The target is a UPAR/Ly6 domain-containing protein from a percomorph fish, and the sequence shown may be only one domain of it. Its site is a largely hydrophobic surface of strands, helix and loops, met here by a nanobody (VHH).

Target: MRAALGVLLFFLTLYQGEALRCHVCFSRQSDLCTPTKIQTCPAGQNACAAVRLCFIIVGSSFRGCMNMAVCQGYITAPGVFARCCSTDLCNRSSSFNLRTT

Starting binder: EVQLLESGGGEVQPGGSLRLSCAASGFILDFYPVSWYRQAPGKQREWVSTIYIGGYKEYAESVKGRFTISRDNAKNTLYLQMSSLRAEDTAVYYCAKAGFGNFSGGKGEEDFDYWGQGTLVTVKP

Predicted structure:
């Protein structure tokens, strides 16, 4: 049992070594864009993001791969509404499953 | 019209310090990721540092602990405080504005739509 559990944990770590996949889109409107493709995230981008930029003179939205710390910074930025997640293809929802703050 | 104008370059001894400035006009600096790049003679332009919307800062490994990026929104100016300078820091330094829609932290030259003319930093051998 203990040896089998160690082998299972080893395989789980191998599977978690796969790069994260995220939905991708961009729009020049602050309403959150509809995904248009899927991207496998490059090294250093360990989160999927969905972001609305709601500035007075600049409105846009995007989904894509992002560094988690950058994404978390967007959550706190004035005029920006962001959601961040780290599981496969997690940034699809158009309704913002996470709270907007 | 968008413009970026770097200043503050010059000659300095190893171990010395300089502060670079990048005056921005034609856009609000706080609404975009903005970066410093540098290009040493005979080398490709390389990323140095980015400050993001919300204030998160990122640095190339080669400059961590020695360089500090900051901005002054009242003056619409980006800064790079450089300390403990080394000969390998000799380069032309550029500031760059992330292109509209490239807010995810891409570090390729294609992710930036406006560049300054550069300011030369020379660290004497």
């Amino acid at each position: 049992m203990r040896a089998a559990l160690g082998v299972l944990l080893f395989f789980l770590t191998l599977y978690q070594g796969e790069a994260l996949r995220c939905h991708v889109c961009f729009s020049r409107q602050s309403d959150l864009c509809t995904p248009t493709k899927i991207q496998t995230c490059p090294a250093g981008q360990n989160a999927c993001a969905a972001v609305r930029l709601c500035f007075i003179i600049v409105g846009s939205s995007f989904r894509g791969c992002m560094n988690m710390a950058v994404c978390q910074g967007y959550i706190t930025a004035p005029g920006v509404f962001a959601r961040c997640c780290s599981t496969d293809l997690c940034n699809r929802s158009s309704s913002f499953n996470l709270r907007t703050t | 019209e968008v413009q970026l104008l770097e200043s503050g370059g010059g000659e300095v001894q190893p171990g010395g310090s300089l502060r670079l400035s990048c005056a921005a006009s034609g856009f609000i600096l706080d609404f975009y990721p903005v970066s410093w790049y540098r290009q040493a003679p005979g080398k490709q332009r390389e990323w140095v540092s980015t400050i993001y919307i919300g204030g998160y800062k990122e640095y190339a490994e080669s400059v961590k602990g020695r360089f500090t990026i900051s901005r002054d929104n009242a003056k619409n100016t980006l800064y790079l405080q450089m300390s403990s300078l080394r000969a390998e820091d000799t380069a032309v330094y550029y500031c760059a504005k992330a292109g509209f829609g490239n807010f995810s932290g891409g570090k390729g030259e294609e992710d930036f739509d406006y560049w300054g003319q550069g300011t030369l930093v020379t660290v004497k051998p």

Numbering is sequential along each chain and follows no antibody scheme. Every structure and every effect on binding is computed rather than measured.

At the start, the binder's CDR1 rests F31 on target F55. CDR2 covers the target's helical residues, with Y52 on V70, I53 on Y74, and Y56 on A69 and V70. CDR3 reaches the strands through F100 and F103.

Trial 1 changes binder F100, which lies against target F26, R28 and S60. Given F100E, the binder is predicted to bind better. The glutamate keeps the F26 contact and forms a salt bridge with R28, while binder S104 gains a hydrogen bond to the backbone of target C65. Pairing with the arginine plausibly helps, and F100E is carried forward.

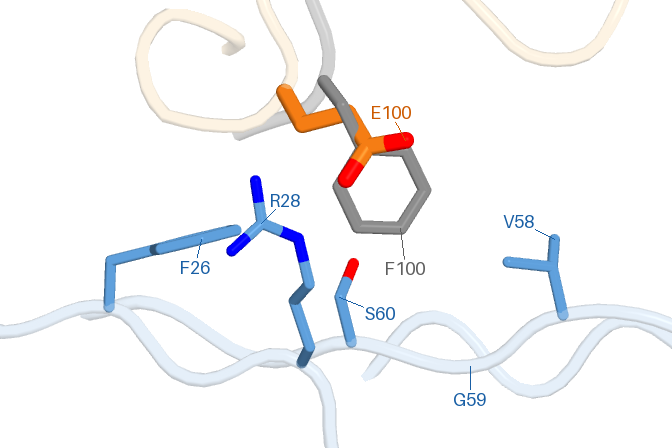
F100E beside target F26, R28 and S60, with the old side chain gray, the new one orange and target residues blue. Throughout, dashed lines are the polar contacts of just the one model drawn; a bond that most other predictions lack is treated as absent in the text.

Trial 2 examines Y56D with G105Y. Binder Y56 covers target A69 and V70, and G105 grazes target Q45. Predicted binding is greatly diminished, and no reliable complex emerges. A charge on that nonpolar patch or bulk at 105 could be responsible.

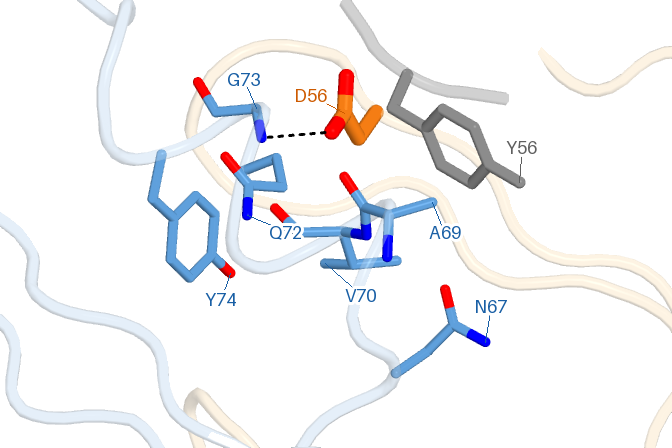
Y56D near target A69, V70 and G73.

Trial 3 combines Y56F, over target A69 and V70, with F103I. Binder F103 contacts target L53 and F62, and its backbone hydrogen-bonds to target Y74. Incorporating both leaves predicted affinity about the same. F56 keeps the tyrosine's contacts, and I103 keeps the backbone bond while meeting target V51, F62, M66 and Y74. Binder I53 and E100 gain packing, but S104 loses its hydrogen bond, so gains and losses may cancel. Neither mutation is kept.

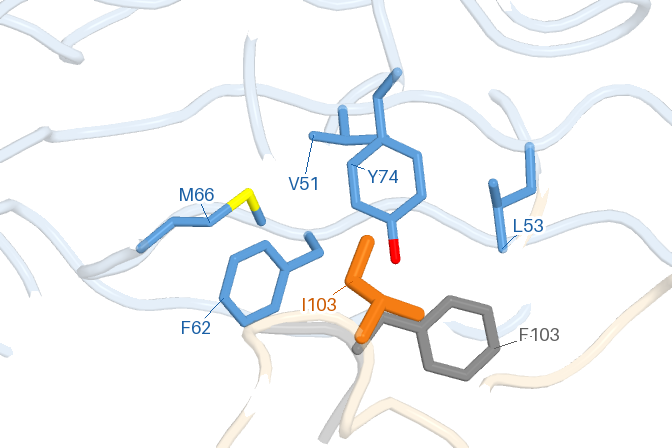
F103I among target V51, L53, F62, M66 and Y74.

Trial 4 changes binder F31, which rests on target F55. With F31I, the binder is expected to bind much as before. Isoleucine reaches both F55 and V58 of the target, suggesting that a ring is dispensable here. The running best stays.

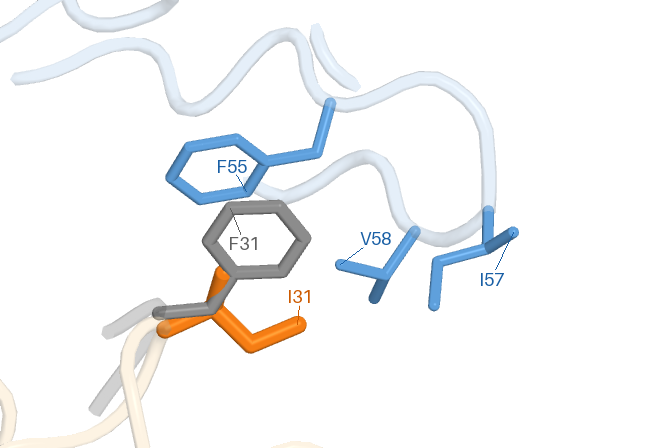
F31I beside target F55, I57 and V58.

Trial 5 makes F31Q at the same contact with target F55. This form is predicted to perform better than the running best. Glutamine still lies against F55, so the contacts do not explain the gain. F31Q is carried forward.

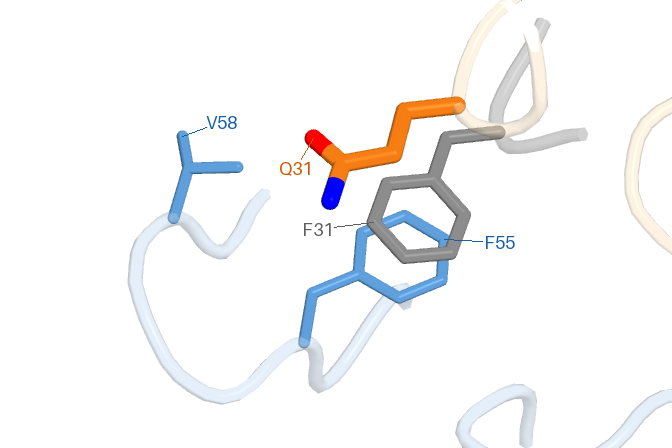
F31Q beside target F55 and V58.

Trial 6 changes binder G54 in CDR2, which just brushes target A77. Given G54L, the binder is predicted to bind far worse. No dependable binding arrangement is found. Leucine may lack room, or the loop may need a backbone shape that glycine adopts more easily.

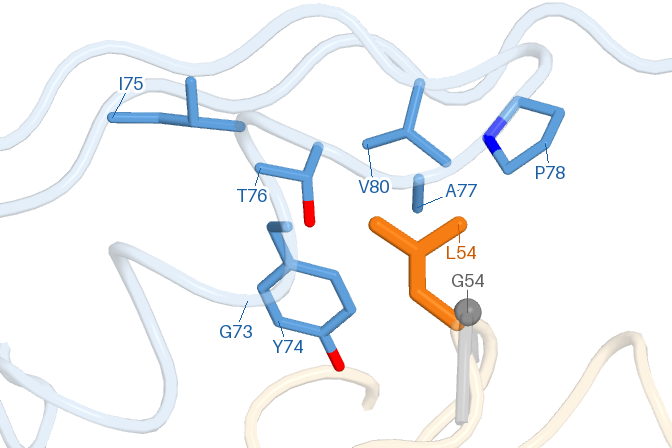
G54L laid onto the earlier design's pose, near target G73, Y74 and A77.

Trial 7 examines E100Y. In the current model, binder E100 only skims target F26 and R28. Predicted binding is essentially unaffected. Tyrosine spreads across target F26, R28, V58 and S60, and this broader packing may make up for the lost charge. Glutamate stays.

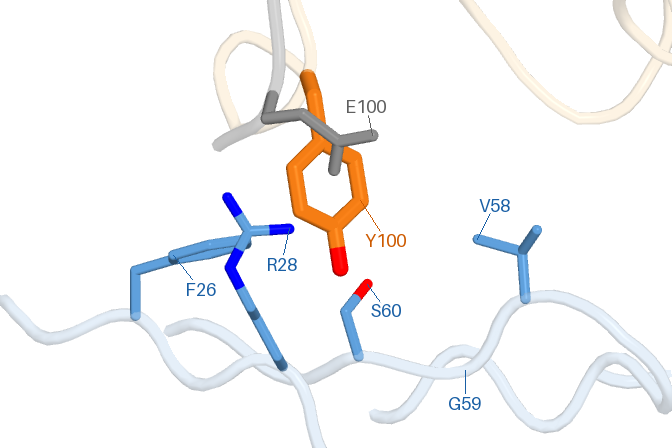
E100Y beside target F26, R28, V58 and S60.

Trial 8 changes binder Y52, which sits on target V70. Incorporating Y52L is predicted to reduce affinity. Leucine still touches V70, so the cause is unclear, though a flat ring may fit the helix better than a branched chain.

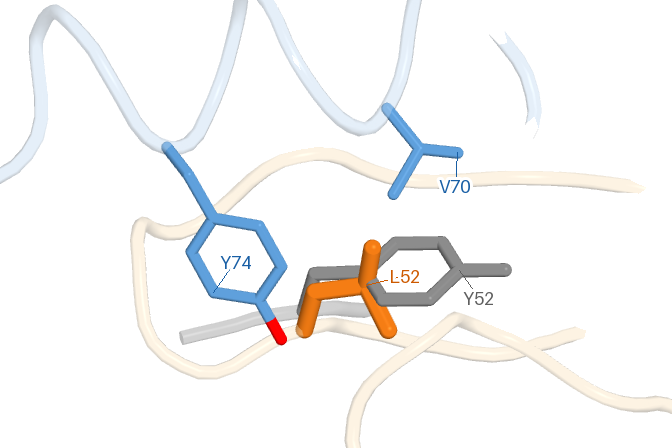
Y52L beside target V70 and Y74.

Trial 9 pairs D30R with P33I in CDR1. Binder D30 has no lasting target contact, and P33 lightly touches target Y74. This form is predicted to perform far better than the running best. R30 lies on target F55 and hydrogen-bonds to the backbone of target P78, while I33 makes no consistent contact. Binder F103 also gains packing against target F26, V51 and Y74. Arginine's reach may supply an anchor, and isoleucine may help the loops settle, but their effects cannot be separated. Both are carried forward.

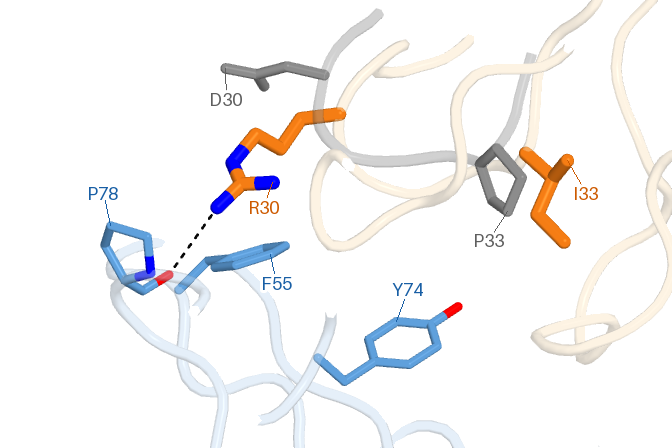
D30R and P33I with target F55, Y74 and P78.

Trial 10 combines E100D and G101L. Binder E100 contacts target F26 and forms a salt bridge with R28, while G101 grazes target F26 and F62. In the prediction, this form performs far worse than the running best. D100 loses steady contact, L101 meets target F26, and binder F103 comes away from target V51 and Y74. Aspartate may be too short, leucine may displace the loop, or both.

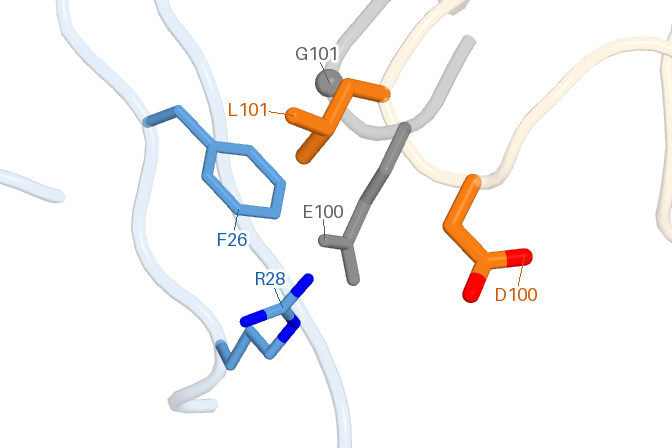
E100D and G101L beside target F26 and R28.

Trial 11 makes I28V and G54Q. Binder I28 is in marginal contact with target I57 and V58, as G54 is with target G73, Y74 and A77. Given both mutations, the binder is expected to bind far worse. It cannot be placed reliably on the target. The resemblance to G54L points to position 54, although I28V is not tested alone.

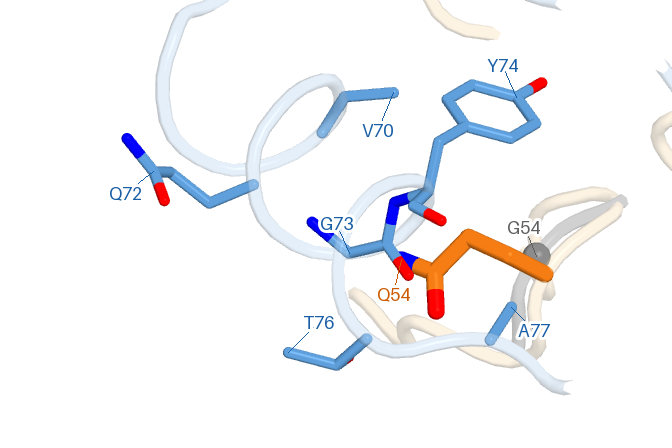
G54Q laid onto the earlier design's pose, near target G73, Y74 and A77.

Trial 12 examines Y56W with G105A. Binder Y56 covers target A69 and V70, and G105 now has no stable contact. Predicted binding is diminished. W56 merely brushes target G73, and A105 remains unengaged. Binder R30 loses its bond to target P78, and E100 its packing on target R28. The larger ring may fit the helix poorly, though alanine could contribute.

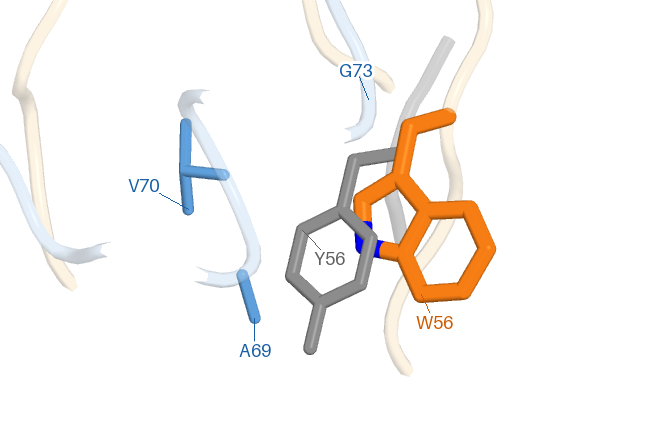
Y56W beside target A69, V70 and G73.

Trial 13 changes binder G101, at the edge of target F26 and F62. Incorporating G101M sharply reduces predicted affinity. Methionine packs against F26, so lost contact is not an obvious explanation. CDR3 may need glycine's small size or flexibility here.

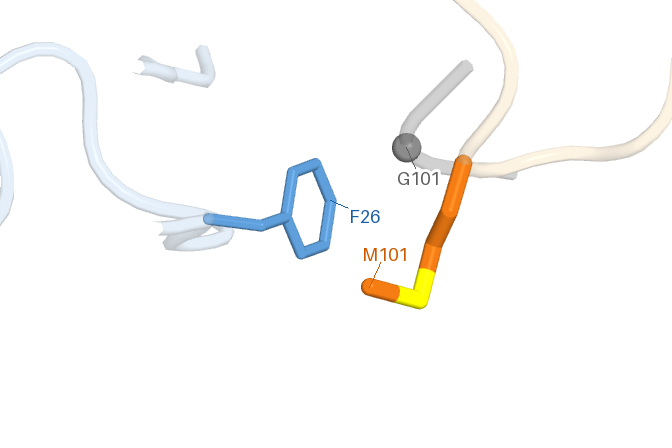
G101M beside target F26.

Trial 14 changes binder F103, nestled among target F26, V51, L53, F62 and Y74. With F103Y, the binder is expected to bind far less tightly. Tyrosine keeps the backbone hydrogen bond to Y74 but packs only against F62. Its hydroxyl is probably hard to accommodate in this hydrophobic cluster.

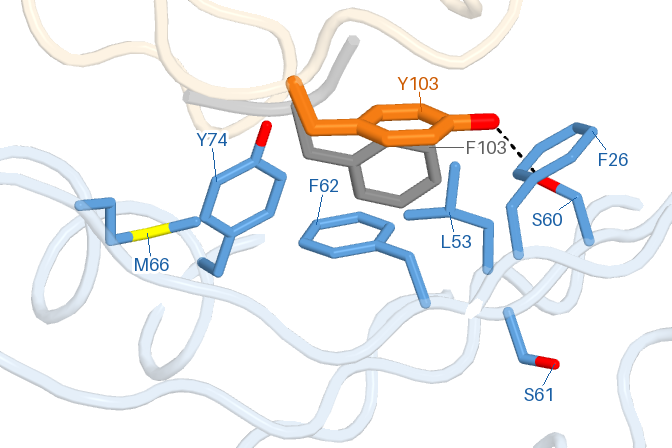
F103Y among target F26, L53, F62 and Y74.

Trial 15 makes S104R. Binder S104 hydrogen-bonds to the backbone of target C65 and touches target M66. This form is predicted to perform far worse than the running best. Arginine bonds to target Q39 instead and lies against F62 and M66. These contacts apparently cannot replace serine's close fit to the backbone.

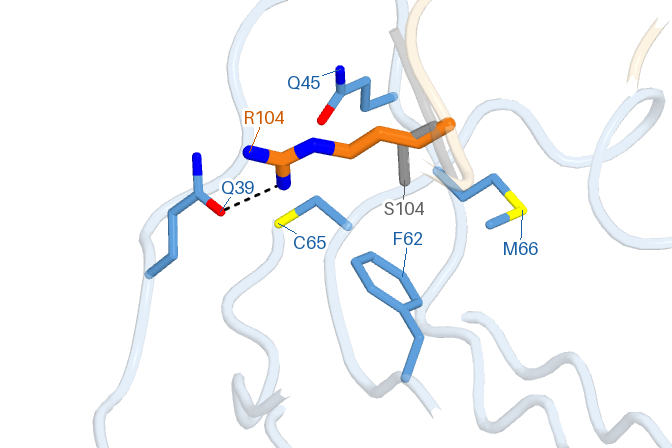
S104R with target Q39, F62, C65 and M66.

Trial 16 returns to binder G101 and its faint contact with target F26 and F62. Given G101P, the binder is predicted to bind far worse. It shifts on the target, and proline meets target L53. Binder E100 loses packing on target R28, as does F103 on target F26 and V51. Proline's rigid backbone probably reshapes CDR3, consistent with a need for glycine.

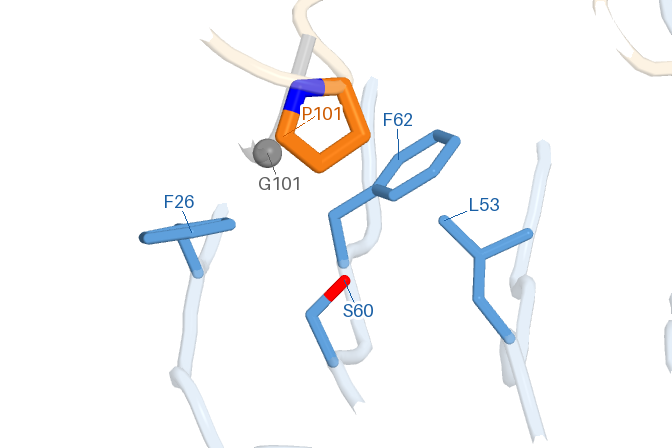
G101P near target F26, L53, S60 and F62, with the old binder laid onto the new pose.

The best design overall comes from trial 9 and carries D30R, F31Q, P33I and F100E. It is predicted to bind far better than the start, and its interface is modelled with confidence.

Final binder: EVQLLESGGGEVQPGGSLRLSCAASGFILRQYIVSWYRQAPGKQREWVSTIYIGGYKEYAESVKGRFTISRDNAKNTLYLQMSSLRAEDTAVYYCAKAGEGNFSGGKGEEDFDYWGQGTLVTVKP

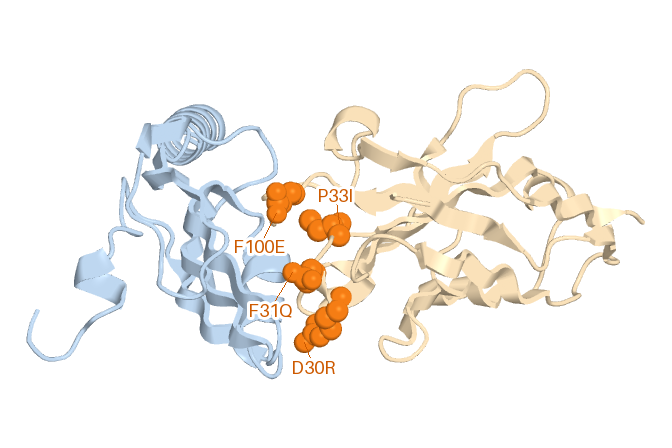
The final complex, with the target pale blue, the binder pale orange and side chains that differ from the start as orange spheres.

The predictions favor a hydrophobic center with well-placed polar contacts around it. Binder position 103 needs a nonpolar side chain for the cluster of target F26, V51, L53, F62 and Y74. Phenylalanine serves, and isoleucine is tolerated alongside Y56F in an earlier design. Nearby, a small serine at 104 bonds to the backbone of target C65, and glutamate at 100 pairs with target R28, though tyrosine does about as well there.

In CDR2, the predictions favor tyrosine-sized rings at 52 and 56 over the helix around target V70, with binder I53 against target L53, F55 and Y74. In CDR1, they favor glutamine at 31 and arginine at 30, both on target F55, the arginine tested only together with isoleucine at 33.

The main changes to avoid are replacing binder G54 or G101, adding a hydroxyl at 103 and putting a long, charged side chain at 104. The two glycines scarcely touch the target, yet every variant that replaces either is predicted to bind far worse.